# Fitting a helical minibinder to a DUF6362 protein

The surface this binder covers is mostly helical, with hydrophobic patches bordered by arginines and an adjoining loop that exposes a leucine and a phenylalanine. It belongs to a DUF6362 domain-containing protein from Acetobacteraceae. All structures and binding outcomes here are computed predictions, not laboratory measurements.

Target sequence: MTRSPALTTAILPNPAIRPPMTEGYEIDADYVVYRLEEAGATLMALPGTGWSTRLRTSSLEIVRTALEAYGWGEARIRPPVPSADKITRMDEAMGWIPLIPLDRYILRRVVGARSLVHPITDRHLFPWRRLGKALGADHKAIQRWHTQGIGIIVAALKAPV

Starting binder, 91 residues: QDVEDLDAEEAAQTFIDMLRNFRDNLPSMTEAQLEHNADRIIDFFLRMFGLGTDGLSEILAEMFTREGARLFFQIMELVDELDDEDDDDDQ

Folding the sequences together gives this model.
Amino acid sequence: MTRSPALTTAILPNPAIRPPMTEGYEIDADYVVYRLEEAGATLMALPGTGWSTRLRTSSLEIVRTALEAYGWGEARIRPPVPSADKITRMDEAMGWIPLIPLDRYILRRVVGARSLVHPITDRHLFPWRRLGKALGADHKAIQRWHTQGIGIIVAALKAPV
Amino acid sequence: QDVEDLDAEEAAQTFIDMLRNFRDNLPSMTEAQLEHNADRIIDFFLRMFGLGTDGLSEILAEMFTREGARLFFQIMELVDELDDEDDDDDQ
């Protein structure tokens, strides 16, 4: 089996053509943030080991050995494998990031990075101050950019088709 | 390395190579070298969000269906331990 194309295919739907599900929620900044963080947690929970014999036997073993040898390798509770419905929702929400214009790079980076949430601990992979360090800006500027990027997505999702 | 000059597969492979190099050199790194090399990896990753629309979803899917995604997340966990900062989002 080559790479599994199922995830790649599921990522391609264009959410700008189809409005998001609004079960009890208005399409606003809080809803968009919720869906993006749900998507990021789903992305981080995808199985990384089970799709190739090569990876299962050699690459995975090398990573586990390095983790154990250098103190990285405490046993960790694994997140549940996401359902097909969660993967579909992930693909829809991840497609919202490109609704931010390409020439607004900083907004895309901030919104994309903030969506990455650990599926078990619910902690952001990129706290505001880590993004500030990485992007060379004060963390309050990062928060403002996040708000701006989310606002662009909300406006695009609410625009007449 | 300028990620914007790479196509999607080149960017994913370059990222994986950076992660493998980090793993292989970890025992000989000082804390300052570890932070510097991790910062380079983080910068490369964040730049991927600046790529064109037709490449972003594919790059992320390839990255997270490869061993590189697990290495990256484990590096981020190590960096979090070194930062010893826990006041950003848990205030």
């Amino acid at each position: 089996m080559t790479r599994s194309p199922a995830l790649t295919t599921a990522i391609l739907p264009n959410p700008a053509i189809r409005p998001p599900m609004t079960e009890g929620y208005e399409i606003d900044a809080d809803y968009v943030v919720y869906r993006l963080e749900e998507a990021g947690a789903t992305l981080m929970a995808l199985p990384g080991t089970g799709w190739s014999t090569r990876l299962r036997t050699s690459s995975l073993e090398i990573v586990r050995t390095a983790l154990e040898a250098y103190g990285w390798g405490e046993a960790r509770i694994r997140p549940p494998v996401p359902s097909a419905d969660k993967i579909t929702r992930m693909d829809e929400a991840m497609g919202w990031i490109p609704l931010i214009p390409l020439d607004r790079y900083i907004l895309r980076r901030v919104v994309g990075a903030r969506s990455l949430v650990h599926p078990i601990t619910d902690r952001h992979l990129f706290p505001w101050r880590r993004l500030g360090k990485a992007l060379g800006a004060d963390h309050k500027a990062i928060q403002r950019w996040h708000t701006q990027g989310i606002g662009i997505i909300v406006a695009a999702l609410k625009a007449p088709v | 390395q300028d990620v914007e000059d790479l196509d999607a597969e080149e960017a994913a492979q370059t990222f994986i190579d950076m992660l493998r190099n980090f793993r292989d050199n970890l025992p000989s790194m000082t804390e300052a070298q570890l932070e510097h090399n991790a910062d380079r990896i983080i910068d490369f990753f964040l730049r991927m969000f600046g790529l064109g629309t037709d490449g972003l979803s594919e790059i992320l899917a390839e990255m997270f269906t490869r061993e590189g995604a697990r290495l990256f997340f484990q590096i981020m966990e190590l960096v979090d331990e070194l930062d010893d900062e826990d006041d950003d989002d848990d205030q």

Initially, binder helix 2 lays Ile42, Phe45 and Leu46 against target Phe126, helix 3 reaches target Pro98, and helix 4 meets target Met44, Leu125 and Arg130. Each step makes one or more substitutions in the baseline, the best binder so far.

## Helix 4 and the acidic tail

Step 1, Arg66→Pro at the start of helix 4, gives a comparable predicted binder. Arginine has no stable partner here, whereas proline rests on target Gly48. A helix's first turn often tolerates proline, which may explain the lack of a penalty. The starting design remains the baseline.

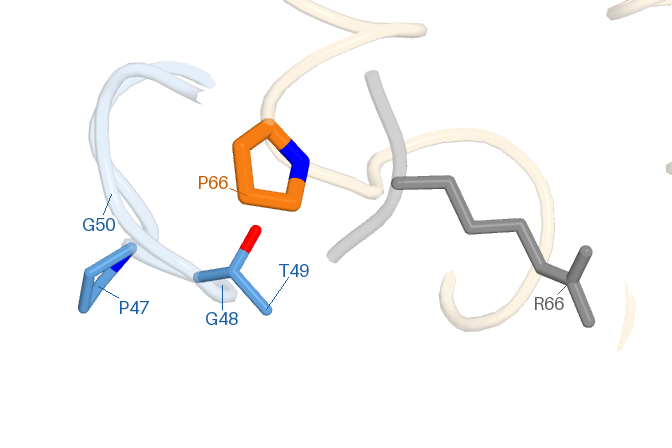
Arg66→Pro near target Pro47 and Gly48, with the old binder overlaid on the new pose, the old side chain gray, the new one orange and target residues blue. Here and below, any dashes link polar atoms that lie close in one sampled model; only those that persist from model to model count as bonds in the text.

Step 2, Val79→Ile in helix 4, leaves predicted binding about level. The binder shifts, but both side chains only graze target Arg130, so the extra carbon appears to find little to cover. Valine stays.

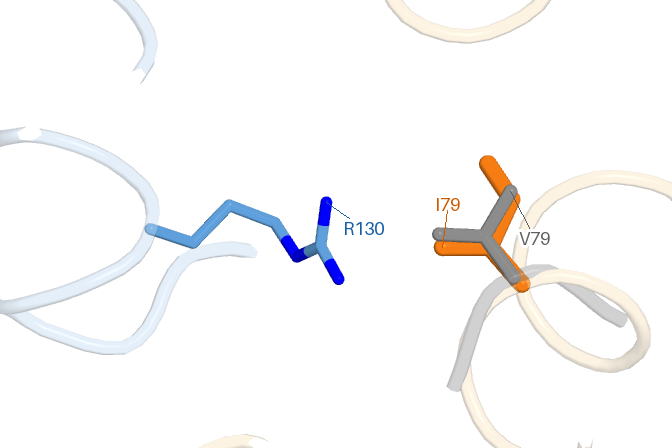
Val79→Ile beside target Arg130, with the old binder overlaid on the new pose.

Step 3, Glu85→Asp in the tail, also yields an equivalent predicted binder and is set aside. The charge is conserved, and a position with no steady partner gains only a glancing contact with target Arg56.

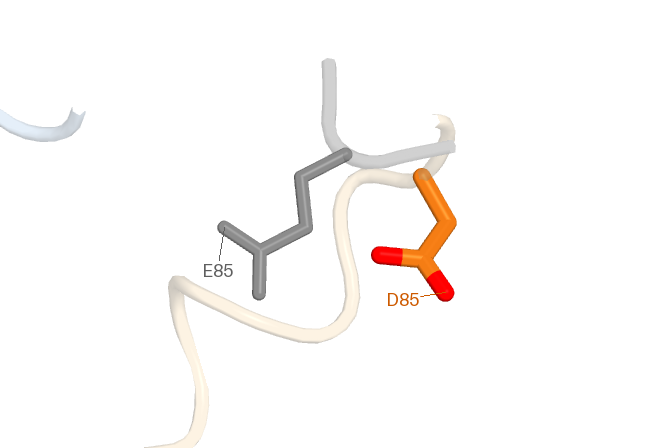
Glu85→Asp, with the old binder overlaid on the new pose and no target residue near enough to draw.

Step 4 combines Glu67→Asn and Phe73→Tyr in helix 4 with Asp88→Asn in the tail, and the predicted binder is neither better nor poorer. Tyr73 still covers target Met44 and Leu125, reaches target Trp72 and hydrogen bonds to the backbone of target His118. Asn67 meets target Gly48, while Asn88 leaves target Pro127. Gains and losses may cancel, and none of the three is kept.

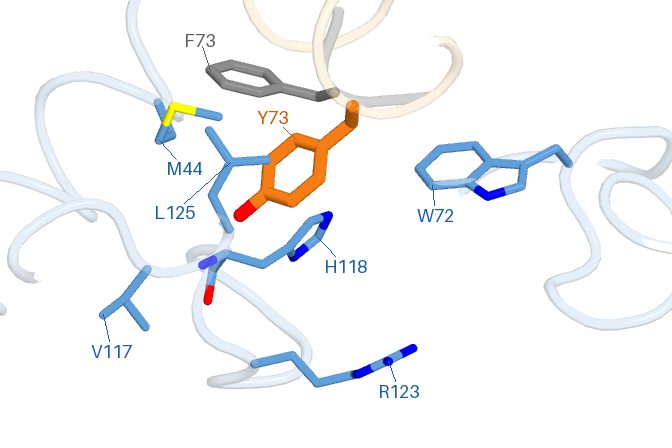
Phe73→Tyr among target Met44, Trp72, His118 and Leu125.

## Helices 2 and 3 and their surroundings

Step 5, Phe49→Glu in helix 2, makes a far poorer predicted binder. The phenylalanine ring lies against target Arg109 and Gly112, where glycine's lack of a side chain leaves room. With glutamate, the binder cannot be placed reliably. The site probably needs a broad nonpolar face, despite the nearby positive charge, and Phe49 is retained.

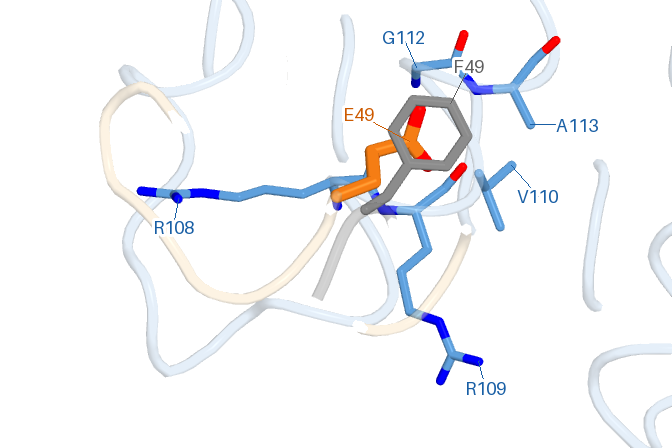
Phe49→Glu by target Arg108, Arg109, Gly112 and Ala113.

Step 6, Asp88→Trp in the tail, makes no appreciable difference to predicted binding. Aspartate rests on target Pro127, but tryptophan merely brushes target Arg123 in a shifted pose. The large ring seems to find no pocket and is dropped.

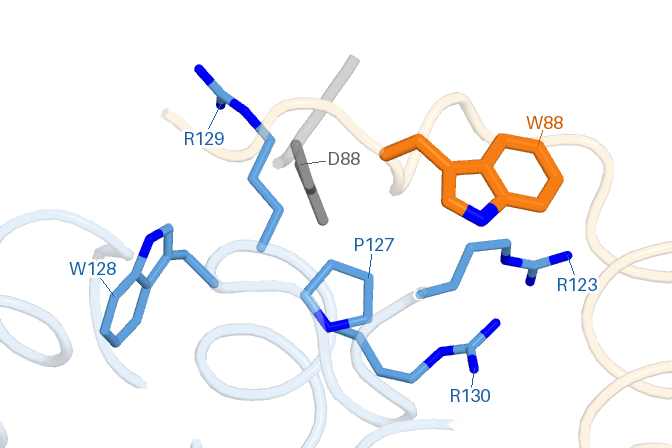
Asp88→Trp near target Arg123, Pro127 and Arg129.

Step 7 joins Leu56→Tyr and Ser57→Tyr in helix 3 with Asp88→Trp, producing a predicted binder on a par with the baseline. Tyr56 keeps leucine's contact with target Pro98. Tyr57, replacing an unengaged serine, reaches target Ile11, Leu12 and Pro98, and Trp88 lies on target Arg129. The contacts do not explain why this added packing brings no benefit. The baseline stands.

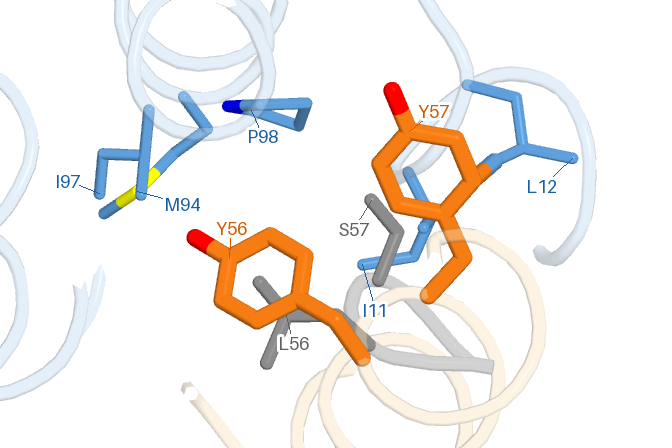
Leu56→Tyr and Ser57→Tyr near target Ile11, Leu12, Met94 and Pro98.

With Glu62→Gln in helix 3, step 8 gives much the same predicted binder and is not adopted. Glutamate only skims target Arg3 and glutamine has no lasting contact, suggesting that this charge contributes little.

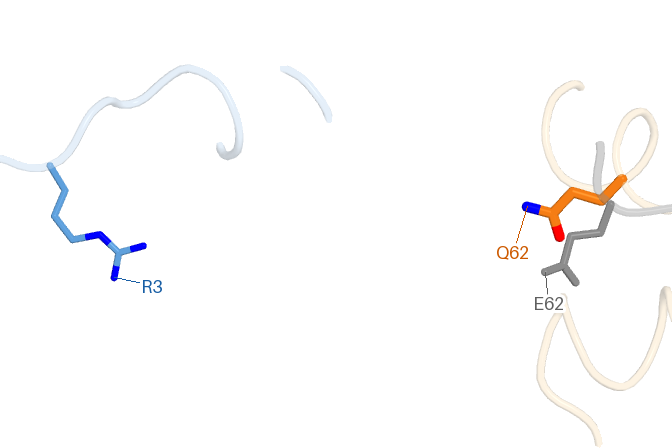
Glu62→Gln near target Arg3.

Step 9 pairs Gly50→Asp at the end of helix 2 with Phe73→Leu in helix 4, and the result is a better predicted binder. Glycine scarcely reaches target Leu102 and Tyr105, whereas aspartate lies against that tyrosine and forms a salt bridge with target Arg109. Leu73 preserves the contacts with target Met44 and Leu125 and adds target Trp51 and His118.

The pose also adjusts, bringing binder Phe49 onto target Arg108 and ending the packing between binder Arg47 and the like-charged target Arg109. Offering that arginine an acid is a plausible source of the gain, but neither substitution is tested alone. Both enter the baseline.

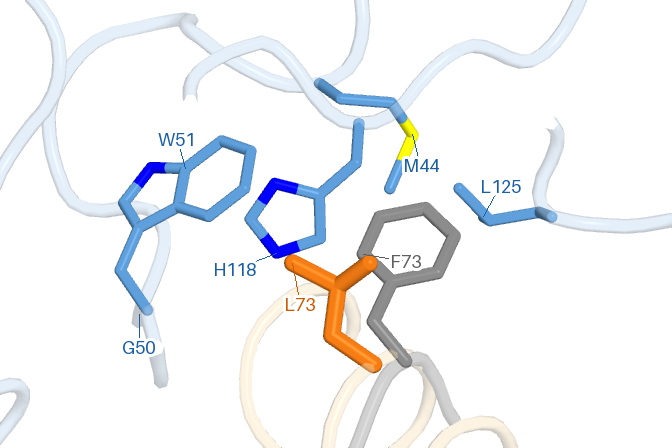
Phe73→Leu among target Met44, Trp51, His118 and Leu125.

## Helix 4 and the rim of the interface

Step 10, Ser57→His in helix 3 with Asp80→Gln in helix 4, gives a similar predicted binder. In the current baseline, Ser57 hydrogen bonds to target Asp91, and histidine trades that bond for packing against target Asp91 and Met94. Gln80 gives up a salt bridge to target Arg130 for faint contacts, while binder Asp39 gains one to target Lys133. These exchanges may balance, and neither substitution is kept.

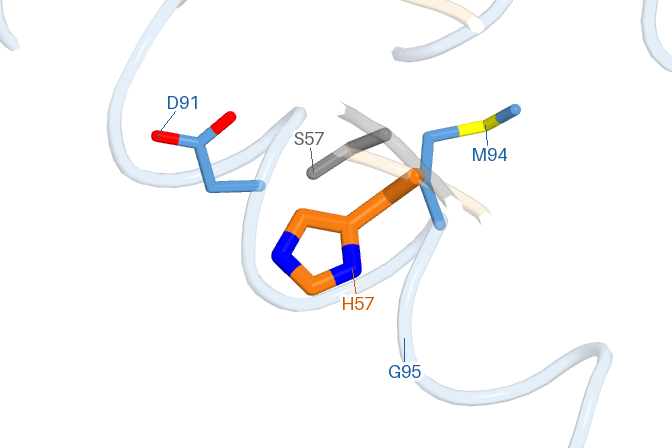
Ser57→His beside target Asp91, Met94 and Gly95.

Step 11, Phe22→Pro in helix 1 with Gln74→Glu in helix 4, yields a much poorer predicted binder and is discarded. Beforehand, Phe22 has no steady target contact and Gln74 rests on target Trp72. Afterwards, no dependable complex emerges. Proline may break helix 1 and remove a ring that supports the binder's own fold, although the new charge at position 74 could also contribute.

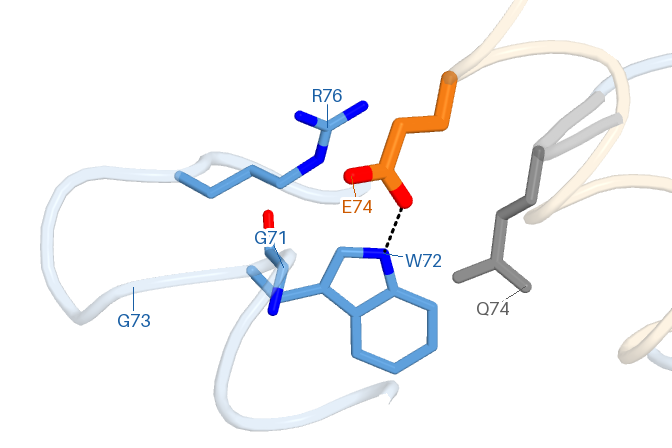
Gln74→Glu near target Trp72 and Arg76.

Step 12, Glu81→Asp in helix 4, leaves the prediction essentially unchanged. The shorter acid loses marginal contacts with target Leu55, Thr57, Ser58 and Val63, which apparently matter little. Glutamate stays.

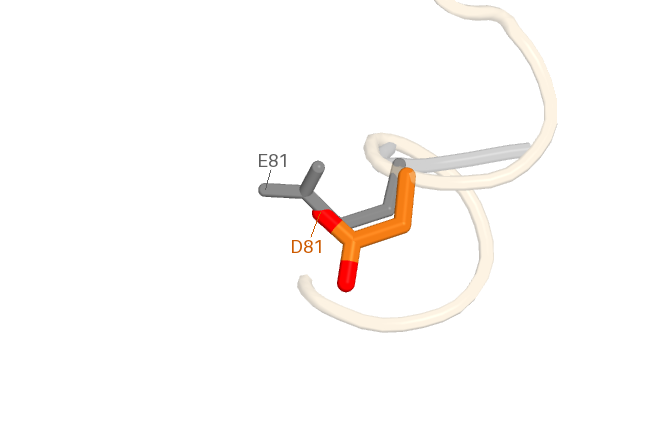
Glu81→Asp, with the old binder overlaid on the new pose and no target residue within drawing range.

In step 13, Arg66→Trp at the start of helix 4 produces a poorer predicted binder. Arginine sits against target Gly48 in this baseline, while tryptophan only grazes target Gly48 and Thr49, and the binder shifts. The bulky ring may fit badly against this stretch of small residues. Although binder Asp90 gains contacts with target Pro127 and Trp128, the substitution is rejected.

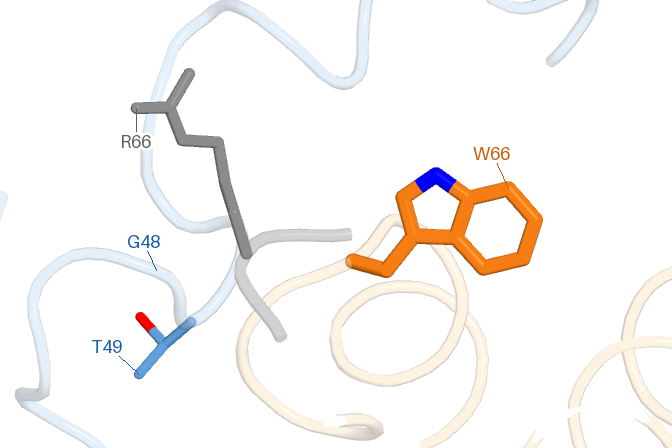
Arg66→Trp beside target Gly48 and Thr49.

Step 14 combines Leu60→Tyr in helix 3 with Gln74→Asp in helix 4, giving an equivalent predicted binder that is not carried forward. Position 60 moves from target Leu43 to target Met94, and Asp74 nearly loses touch with target Trp72. Tolerance of an acid here points to the proline as the likelier problem in step 11.

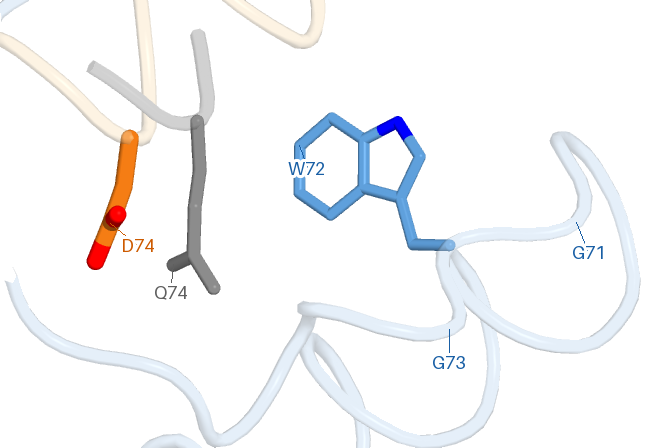
Gln74→Asp near target Gly71, Trp72 and Gly73.

## Around the target's Leu125–Pro127 loop

Step 15, Asp80→Asn in helix 4, gives a better predicted binder. Aspartate forms a salt bridge with target Arg130. Asparagine holds the same arginine through a hydrogen bond, adds another to the backbone of target Leu125 and lies against target Pro127. Nearby, the backbone of binder Val79 also bonds to target Arg130.

An amide can donate a hydrogen bond as well as accept one, which a carboxylate cannot, and this probably suits the loop's exposed backbone. Length seems to matter too, since the longer glutamine of step 10, albeit tested with another substitution, makes only loose contacts. Asn80 joins the baseline.

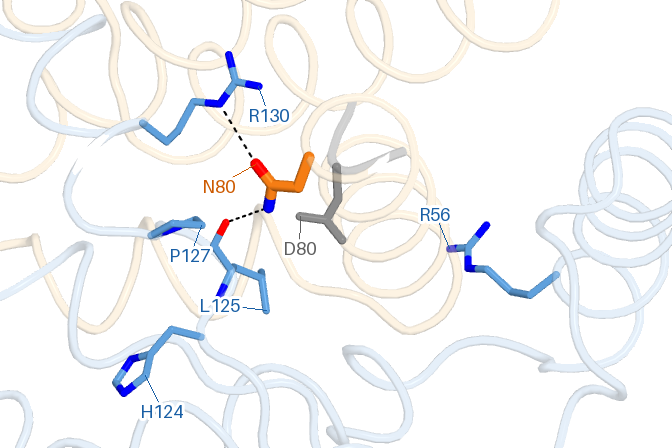
Asp80→Asn among target Leu125, Pro127 and Arg130.

Step 16 brings together Ile42→Pro and Arg47→Leu in helix 2 and Met76→Tyr in helix 4, making a far poorer predicted binder. In the baseline, Ile42 and Met76 both touch target Phe126, and Arg47 lies near the like charge of target Arg109. The variant has no trustworthy pose. Proline may distort helix 2 and tyrosine may crowd the loop, outweighing any relief of repulsion, but the effects cannot be separated. All three are dropped.

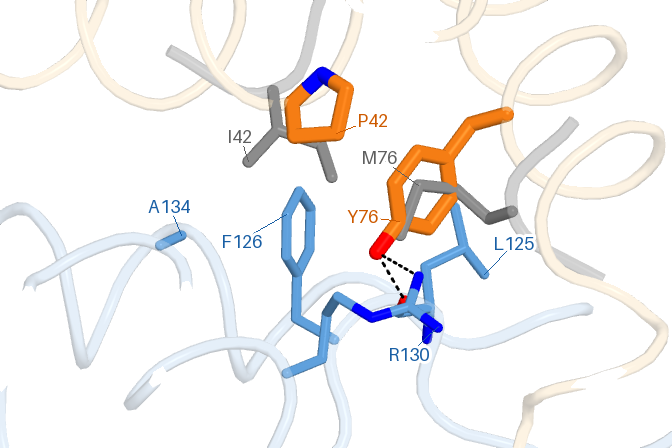
Ile42→Pro and Met76→Tyr near target Leu125, Phe126, Arg130 and Ala134.

Step 17 brings together Phe45→Leu in helix 2 with Arg66→Pro and Gln74→Trp in helix 4, making a better predicted binder. In a shifted pose, Leu45 keeps the contact with target Phe126 but gives up target Ala113 and Leu116. Pro66 rests on target Pro47, as the baseline's arginine does. Trp74 reaches target Ala66, whereas glutamine by now has no stable partner.

That new nonpolar contact may help, and proline alone is neutral on the earlier baseline of step 1, but no single substitution can be credited. All three are kept.

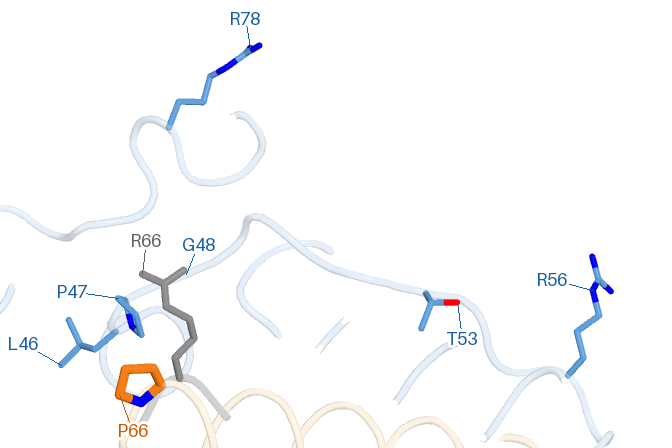
Arg66→Pro near target Leu46, Pro47 and Gly48.

## The interface as a whole

The design from step 17 is the best overall and a far better predicted binder than the start, with a confidently modelled interface. It carries Phe45→Leu, Gly50→Asp, Arg66→Pro, Phe73→Leu, Gln74→Trp and Asp80→Asn.

Final binder: QDVEDLDAEEAAQTFIDMLRNFRDNLPSMTEAQLEHNADRIIDFLLRMFDLGTDGLSEILAEMFTPEGARLFLWIMELVNELDDEDDDDDQ

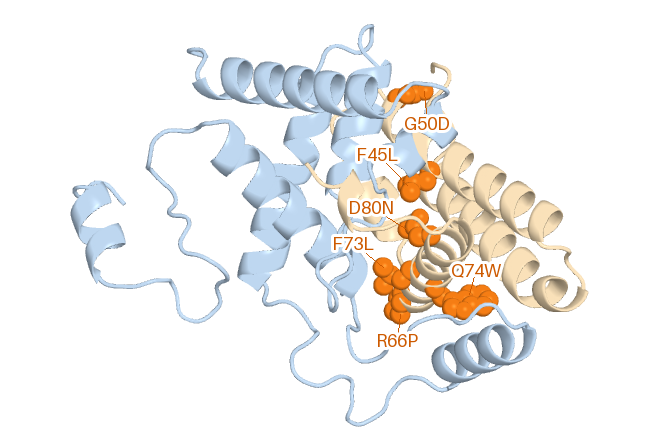
The final complex, with the target pale blue, the binder pale orange and side chains that differ from the start as orange spheres.

The predictions favor a hydrophobic center. On binder helix 2, Phe49 covers the target helix around Gly112, while Ile42 and Leu45 meet target Phe126. On helix 4, Phe72, Leu73 and Met76 together cover target Met44, Leu125 and Phe126. Binder Pro66 and Trp74 supply flanking nonpolar contacts, though their benefit appears only in combination with Leu45.

Around that center, the predictions favor short polar side chains matched to their partners: an acid at binder position 50 for target Arg109 and, most clearly, asparagine at position 80 for target Arg130 and the loop backbone. Binder Glu35, Asp39 and Asp83 complement target Arg130 and Lys133 in the model, but are never varied.

The predictions disfavor an acid in place of binder Phe49, tryptophan at position 66 and, probably, proline within helices 1 and 2. They show little reward for adding bulk to helix 3 or the tail, or for conservative swaps at positions that hardly reach the target.